The starting design is a 75-residue minibinder whose two helices lie against a GSKIP domain-containing protein from Mucorales. All structures and binding outcomes described here are computed, not measured.

Target sequence: MRFGSLSAELDTITKEFDYGIVPGSATVFVRDEVNGIGRLDLTLLEGVMIIIEVTDQGYKVTSCSPLCNVDPALSTAHKVQSHLEQPFESMENLLMTVSPMFRDRFQQALFDKLQSVQQSEQQKSLQPQQQDTTSHSFDDWIN

Starting binder sequence: SKKLKKLRKKVEKMAKEMRENVAKFAEKIIKEYAALGYKEEAEARAKQLKENFEKFLQEAMDYVNELEAEEAAAQ

Computed backbone of the complex, before any changes:
Amino acid sequence: MRFGSLSAELDTITKEFDYGIVPGSATVFVRDEVNGIGRLDLTLLEGVMIIIEVTDQGYKVTSCSPLCNVDPALSTAHKVQSHLEQPFESMENLLMTVSPMFRDRFQQALFDKLQSVQQSEQQKSLQPQQQDTTSHSFDDWIN
Amino acid sequence: SKKLKKLRKKVEKMAKEMRENVAKFAEKIIKEYAALGYKEEAEARAKQLKENFEKFLQEAMDYVNELEAEEAAAQ
Repeated sequence: MRFGSLSAELDTITKEFDYGIVPGSATVFVRDEVNGIGRLDLTLLEGVMIIIEVTDQGYKVTSCSPLCNVDPALSTAHKVQSHLEQPFESMENLLMTVSPMFRDRFQQALFDKLQSVQQSEQQKSLQPQQQDTTSHSFDDWIN
Repeated sequence: SKKLKKLRKKVEKMAKEMRENVAKFAEKIIKEYAALGYKEEAEARAKQLKENFEKFLQEAMDYVNELEAEEAAAQ
């Protein structure tokens, strides 16, 4: 899926999936507009570092490495390994295929958006609604 | 306490493994992409990745240190 410039799409990717990966881990290191190739790395919540190549052919993992040699990092790294170089049509499809914890976070995010719509219809208030979701502690990482 | 001592040991063991695996991942970035014409980008990312990871490990150790200090103060 293409969306204006490659660089703009890459920037969107680094922000849009932060809720379902290690927060702040998505980093673009290649922005080759001439050849239409983007490369970024990120760390899955299971503790697996991956490199994703973004082209007009889709999104694919070209490399992976577990952070630690224990589950769930090991089992997830094996899952990623079985899909190396397979293009996906979206970042969502890629992440949901390889990361059970991403699937859980995706479902929660969707549920939260549906709840927000329902609350907005029930609340006829001018007060802004705030959510605090800043719990990206290392406890999530280490446990 | 015994719980905090076990936590520190676990964090130190994980830090050693993570450091090794992050270094291997950083080497992959350089090896795979320098020859494709992205040498500066790959080297910069590899360096940044290792630096960010060391910062993360220091924060983890600081957290363990804080827990131990809180426990000592509560006695």

On binder helix 1, Met14, Glu17, Met18 and Asn21 follow the target loop around Leu67 and Cys68, while Phe25, Ile29 and Tyr33 cover strands bearing target Phe29, Met49 and Ile51. On helix 2, Arg45 forms a salt bridge with target Asp41, and Phe56, Ala60 and Tyr63 meet a patch formed by target Phe138 and Trp141.

## Trial 1

L7P, L49E and A60I together outperform the starting design in silico and become the baseline, the running best on which further mutations are made. The pose shifts. Pro7, early in helix 1, gains contact with target Ile142, and Ile60 reaches target Trp141 as well as Phe138. Glu49 rests on target Met49 but lies near the like-charged Asp41. Added nonpolar contact may outweigh that repulsion, though no mutation can be credited alone.

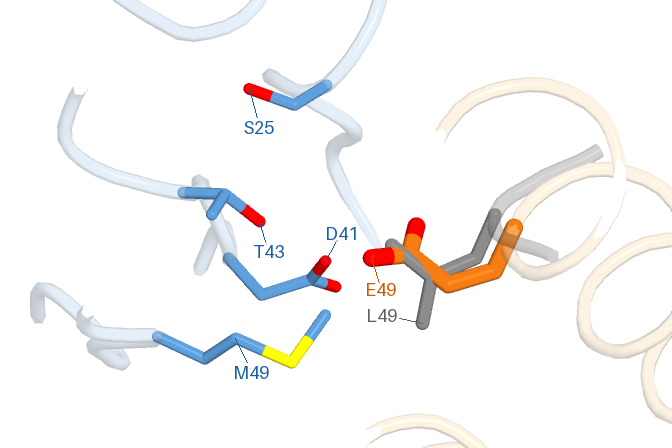
L49E near target Asp41 and Met49, with the old binder laid onto the new pose (old side chain gray, new orange, target residues blue). Here and below, any dashes link polar atoms that lie close in one sampled model; a bond that most other predictions lack is treated as absent in the text.

## Trial 2

With E17W, F25I and E66S, the design scores far below the baseline. No reliable binding pose emerges. Glu17 bonds to the backbone of target Asn69 and Phe25 touches target Met49 in the baseline, so a bulky indole and a shorter, branched side chain may fit these sites poorly.

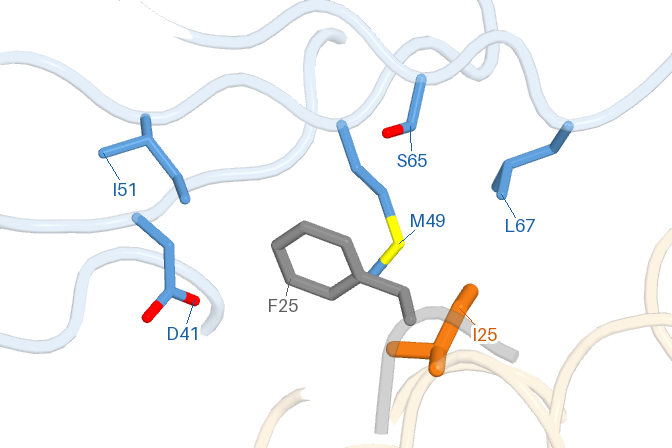
F25I overlaid on the earlier pose, near target Met49, Ile51 and Ser65.

## Trial 3

The combination of F25M, F56Y and V64I is superior by the score and is carried forward. Flexible Met25 keeps target Met49 and adds Ser65. Tyr56 stays against target Val22, Leu45 and Phe138, giving up packing against Trp141 but gaining a hydrogen bond to the Leu45 backbone. Ile64 settles against target Ile142, which valine only grazes. Any of these modest refinements could contribute.

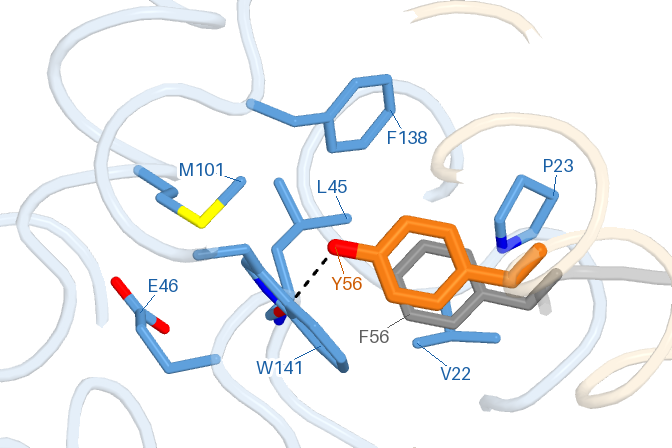
F56Y among target Val22, Leu45, Phe138 and Trp141.

## Trial 4

V11Y, N21D and E70L underperform the baseline by a wide margin in silico. Val11 sits against target Trp141 and Ile142, whereas the larger Tyr11 only brushes Trp141. Asp21 lacks asparagine's amide donor and loses the hydrogen bond to the target Leu67 backbone. Binder position 70 makes no lasting contact either way, so the helix 1 mutations are the likelier causes.

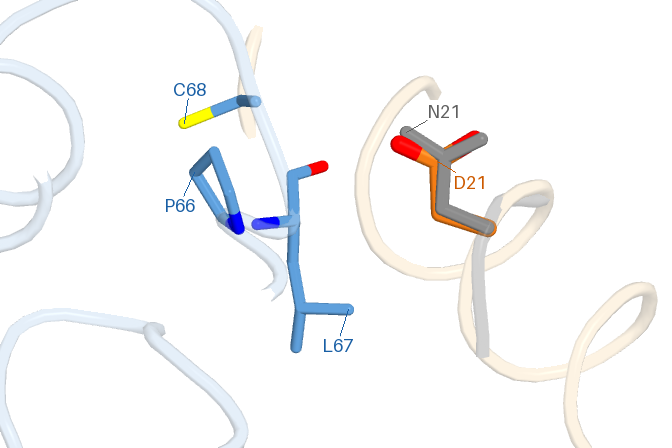
N21D beside target Pro66, Leu67 and Cys68.

## Trial 5

A variant carrying M14Q, M25F and Y56R is far inferior by the score. Its placement on the target is uncertain. In the baseline, Met14 touches target Val70 and Trp141, and Tyr56 occupies a largely hydrophobic site. Polar glutamine and charged arginine probably suit those surroundings poorly.

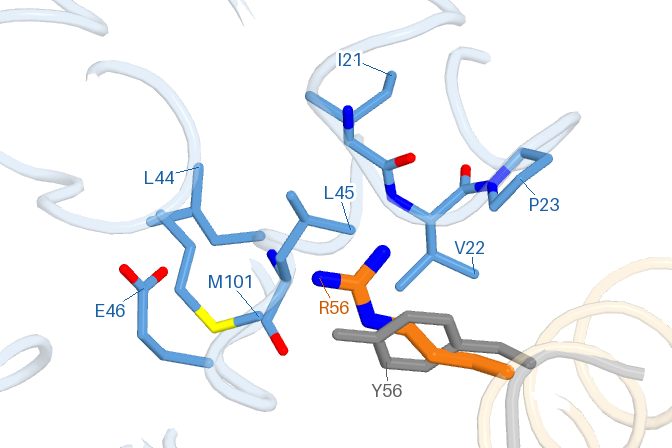
Y56R superposed on the earlier pose, near target Val22, Leu45 and Met101.

## Trial 6

F53L alone scores above the baseline and is retained. On helix 2, Phe53 contacts target Thr43 and Leu67, while Leu53 has no persistent target partner. The contacts do not explain the gain, although a smaller side chain might let its neighbors seat more comfortably.

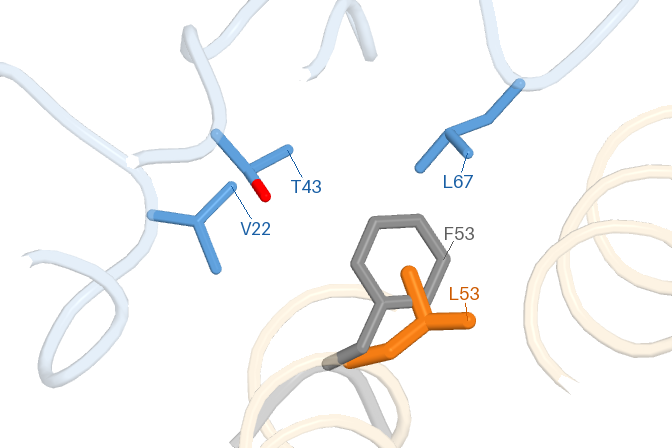
F53L with target Val22, Thr43 and Leu67.

## Trial 7

Introducing M25N, Y56W and I64L gives a design that greatly underperforms in silico. Asn25 adds a hydrogen bond to target Ser65, and Leu64 still touches target Ile142. Trp56 keeps tyrosine's nonpolar partners but loses its hydrogen bonds to target Leu45 and Trp141, while binder Tyr63 loses target Ser137. These losses may outweigh the new bond.

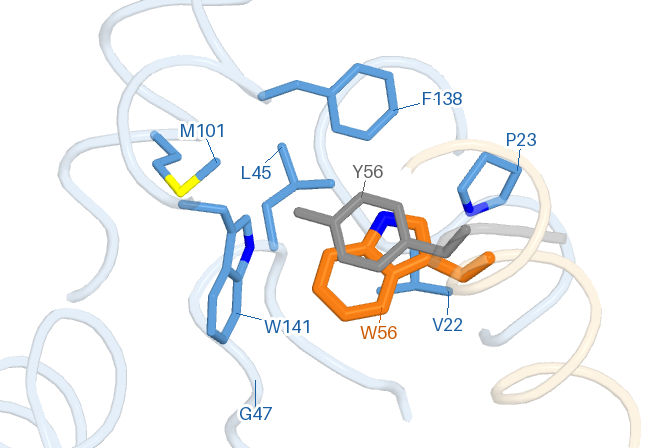
Y56W among target Val22, Leu45, Phe138 and Trp141.

## Trial 8

V11R, M18R and E59R score far below the baseline. The variant has no dependable pose. Baseline Val11 and Met18 both touch target Trp141, with Met18 also against Leu67 and Cys68, and Glu59 lies on target Phe138. Burying long, charged side chains along this surface is probably costly.

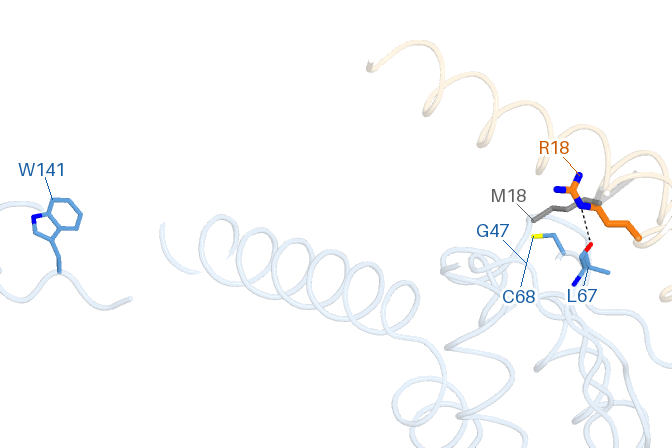
M18R near target Gly47, Leu67, Cys68 and Trp141.

## Trial 9

The single mutation N52Y is markedly inferior by the score. Asn52 on helix 2 lies against target Gly24 and hydrogen-bonds to its backbone, whereas the tyrosine variant cannot be placed with confidence. This close approach to a target loop appears to suit a small amide better than a large ring.

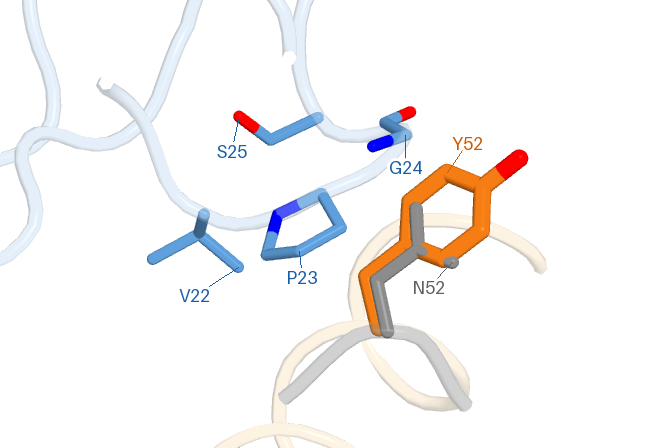
N52Y beside target Val22, Pro23, Gly24 and Ser25.

## Trial 10

Together, M18A, M25F and A44E heavily underperform the baseline in silico. The binding geometry is unresolved. Alanine is probably too short to span target Leu67, Cys68 and Trp141 as Met18 does. Ala44 has no regular target contact, but neither its replacement nor the return of Phe25 can be excluded as a cause.

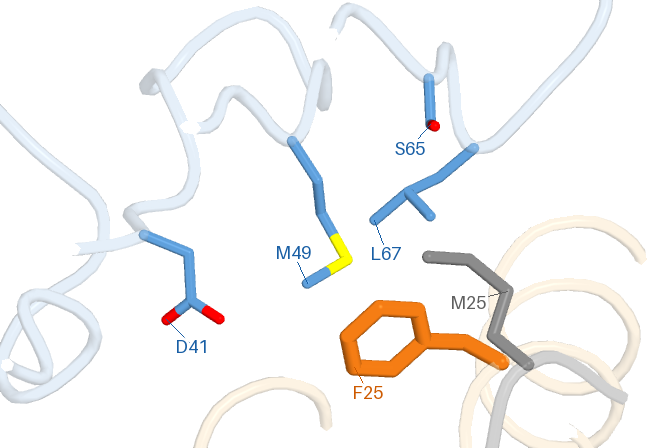
M25F laid onto the earlier pose, near target Asp41, Met49, Ser65 and Leu67.

## Trial 11

The design with V11A, M18F and A23D scores far below the baseline. Phe18 retains methionine's partners and adds target Gly47, but Ala11 no longer reaches target Trp141, and Asp23 stays off the interface. Binder Met14 also loses target Cys68 and Val70, and binder Val22 loses target Leu67. New hydrogen bonds from binder Lys10 and Lys28 apparently fail to compensate for this looser packing.

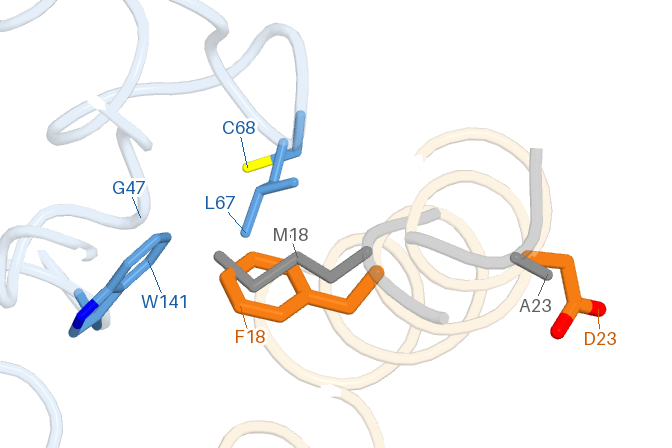
M18F and A23D, with target Gly47, Leu67, Cys68 and Trp141.

## Trial 12

E17Q, N21S and N52D prove far inferior by the score. No trustworthy pose is obtained. The original residues hydrogen-bond to the target backbone at Asn69, Leu67 and Gly24, respectively. The replacements are all polar, which suggests that side-chain length and the arrangement of donors and acceptors matter at one or more of these sites.

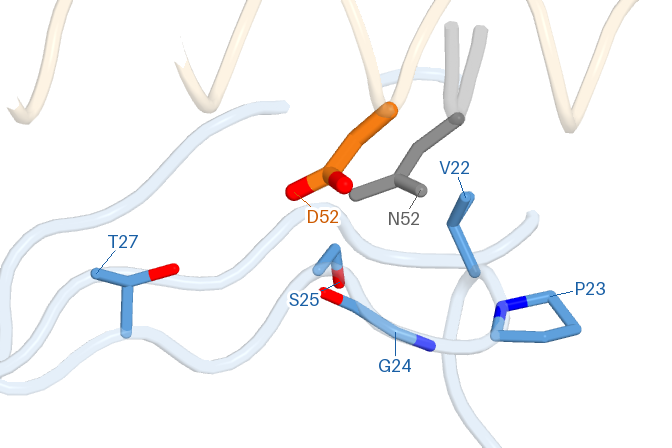
N52D near target Pro23, Gly24, Ser25 and Thr27.

## Trial 13

With R45D, Y56R and E59K, the binder severely underperforms in silico. Its pose is undetermined. Asp45 would replace the salt bridge to target Asp41 with a like-charge pairing, and the other mutations would bring positive charges beside target Phe138. As in trial 5, removing the Tyr56 ring is a plausible but unisolated cause.

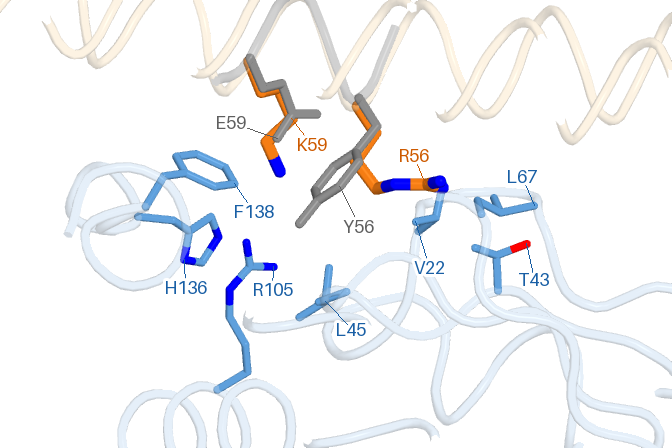
Y56R and E59K overlaid on the earlier pose, near target Leu45, Arg105 and Phe138.

## Trial 14

Combining M14Q, M18A and M25F leaves the design scoring far below the baseline. No convincing complex is predicted. Binder Met14 and Met18 jointly cover target Leu67, Cys68, Val70 and Trp141, so making one polar and truncating the other likely removes much of the hydrophobic contact from helix 1.

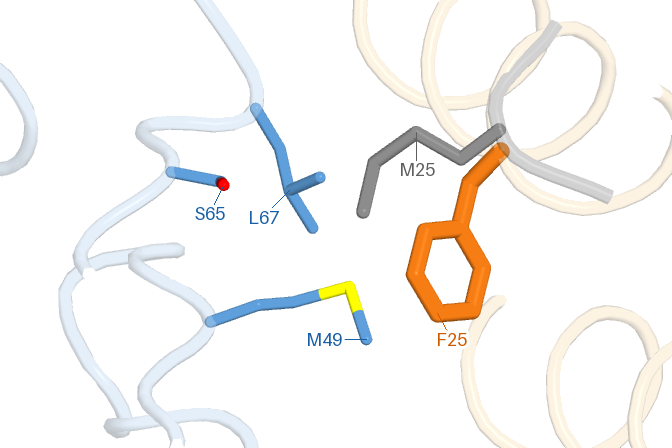
M25F superposed on the earlier pose, beside target Met49, Ser65 and Leu67.

## Trial 15

On its own, L36P is far inferior by the score. Leu36 has no sustained target contact, yet the variant lacks a reliable pose. Proline cannot donate a backbone hydrogen bond, so it may distort the end of helix 1 and the adjoining turn. Pro7, near the start of the chain, is perhaps easier to accommodate.

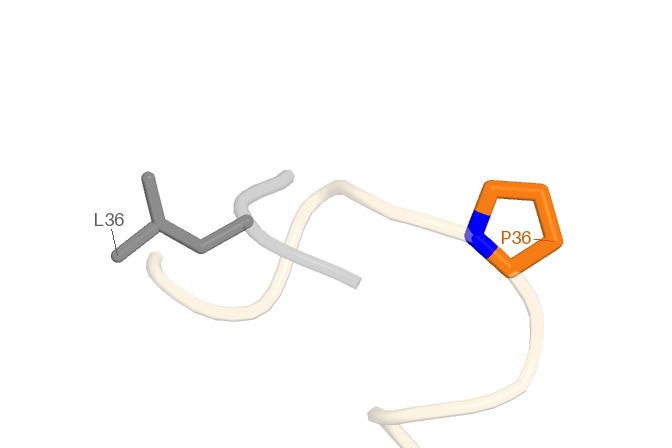
L36P laid onto the earlier pose, with no target residue close enough to draw.

## Trial 16

K10E, R45A and E66L score about level with the baseline, which stays unchanged. Glu10 loses lysine's hydrogen bond to the target Asn143 backbone, Ala45 trades the salt bridge with target Asp41 for contact with Thr27, and position 66 remains off the interface. Both polar links seem dispensable here, though new contacts, such as binder Ile29 with target Ile51, may offset their loss.

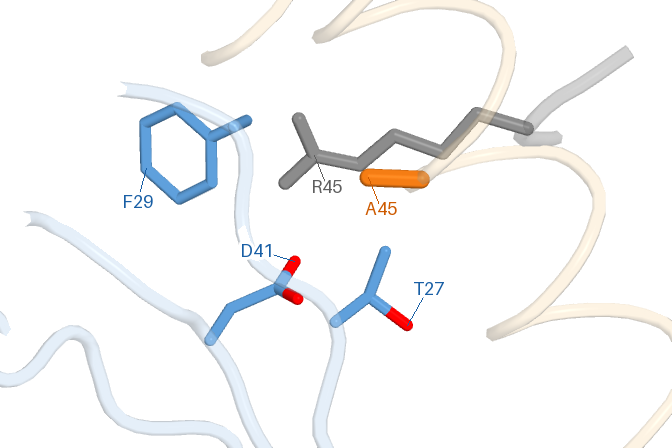
R45A near target Thr27, Phe29 and Asp41.

## Trial 17

The N21L, E49W and I64L variant strongly underperforms in silico. In a shifted pose, Trp49 lies on target Met49 and removes the like-charge pairing with Asp41. However, Leu21 cannot keep the hydrogen bond to target Leu67, and Leu64 leaves target Ile142 and only skims Phe138. Binder Met14 and Glu17 also lose target Cys68, suggesting a poorer fit along that loop.

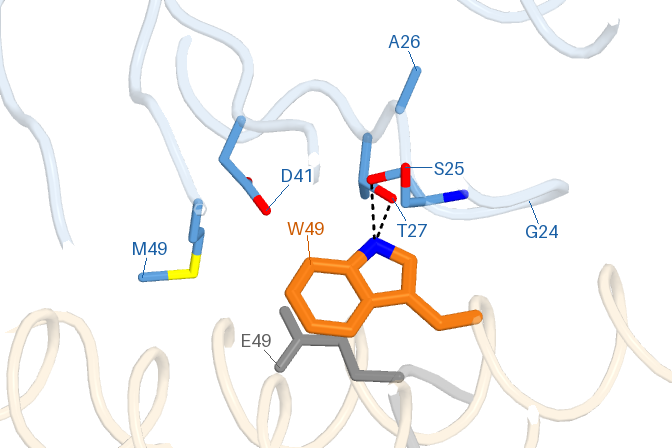
E49W among target Ser25, Thr27, Asp41 and Met49.

## Trial 18

E17L, Y56F and I64W yield a design far inferior by the score. Its position on the target is unclear. Leu17 and Phe56 lack the polar groups that bond to target Asn69 and Leu45, and Trp64 may crowd target Ile142. Phe56 is compatible with a defined pose in earlier designs, so it may not explain the result alone.

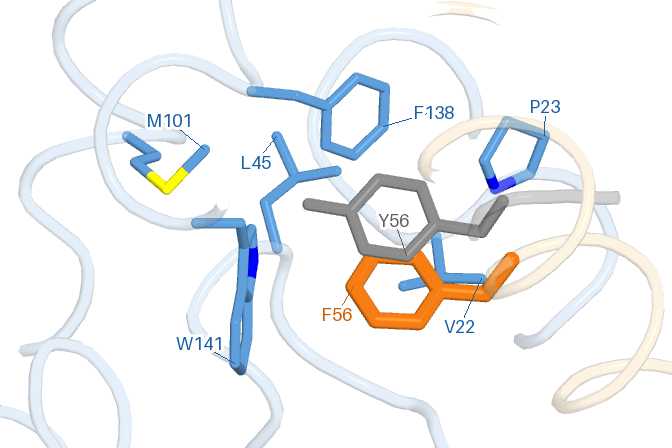
Y56F with target Val22, Leu45, Phe138 and Trp141.

## Trial 19

M14W, G37E and E41N score far below the baseline. Trp14 makes broad contact, including a hydrogen bond to the target Glu46 backbone, but the pose shifts. Binder Met18 loses target Cys68 and Trp141, and Tyr56 loses target Phe138, so the large ring may displace other anchors. Binder positions 37 and 41 stay off the interface, although replacing the loop glycine could strain the turn.

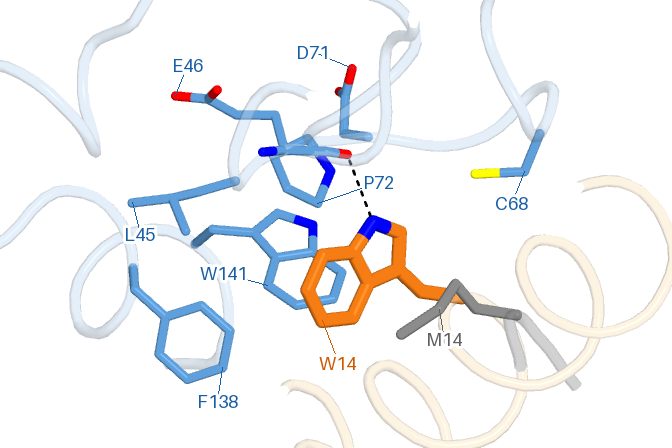
M14W near target Glu46, Pro72, Phe138 and Trp141.

## The resulting design

The best design overall comes from trial 6. It carries L7P, F25M, L49E, F53L, F56Y, A60I and V64I, far outperforms the starting design in silico, and has a confidently predicted interface.

Final binder sequence: SKKLKKPRKKVEKMAKEMRENVAKMAEKIIKEYAALGYKEEAEARAKQEKENLEKYLQEIMDYINELEAEEAAAQ

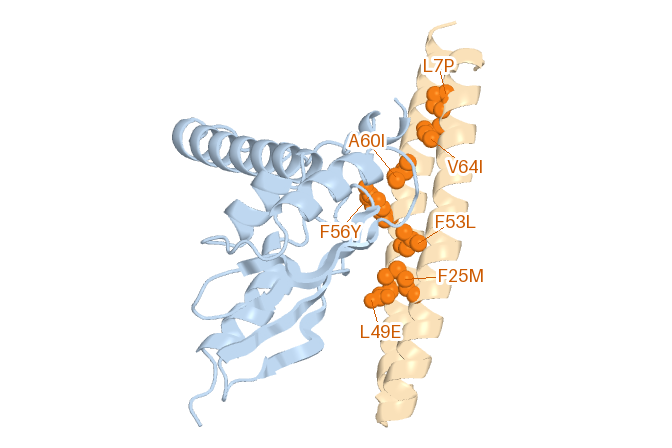
The whole final complex, with the target pale blue, the binder pale orange and side chains that differ from the start as orange spheres.

The predictions favor a binder that covers target Leu67, Cys68, Phe138, Trp141 and Ile142 with medium-sized hydrophobic side chains: Val11, Met14 and Met18 on helix 1, and Ile60 and Ile64 on helix 2. Binder Tyr56 and Tyr63 combine ring packing with hydrogen bonds, Met25 rests on target Met49, and leucine is preferred to phenylalanine at binder position 53. Binder Glu17, Asn21 and Asn52 supply polar groups that reach the target backbone, while the Arg45 salt bridge appears less important.

The predictions disfavor a large ring at binder position 52 and proline at 36, each tested alone. Evidence from combined mutations also argues against charge at 11, 18 or 56, against shrinking or greatly enlarging the hydrophobic anchors, and against giving up the hydrogen bonds made by positions 17, 21, 52 and 56.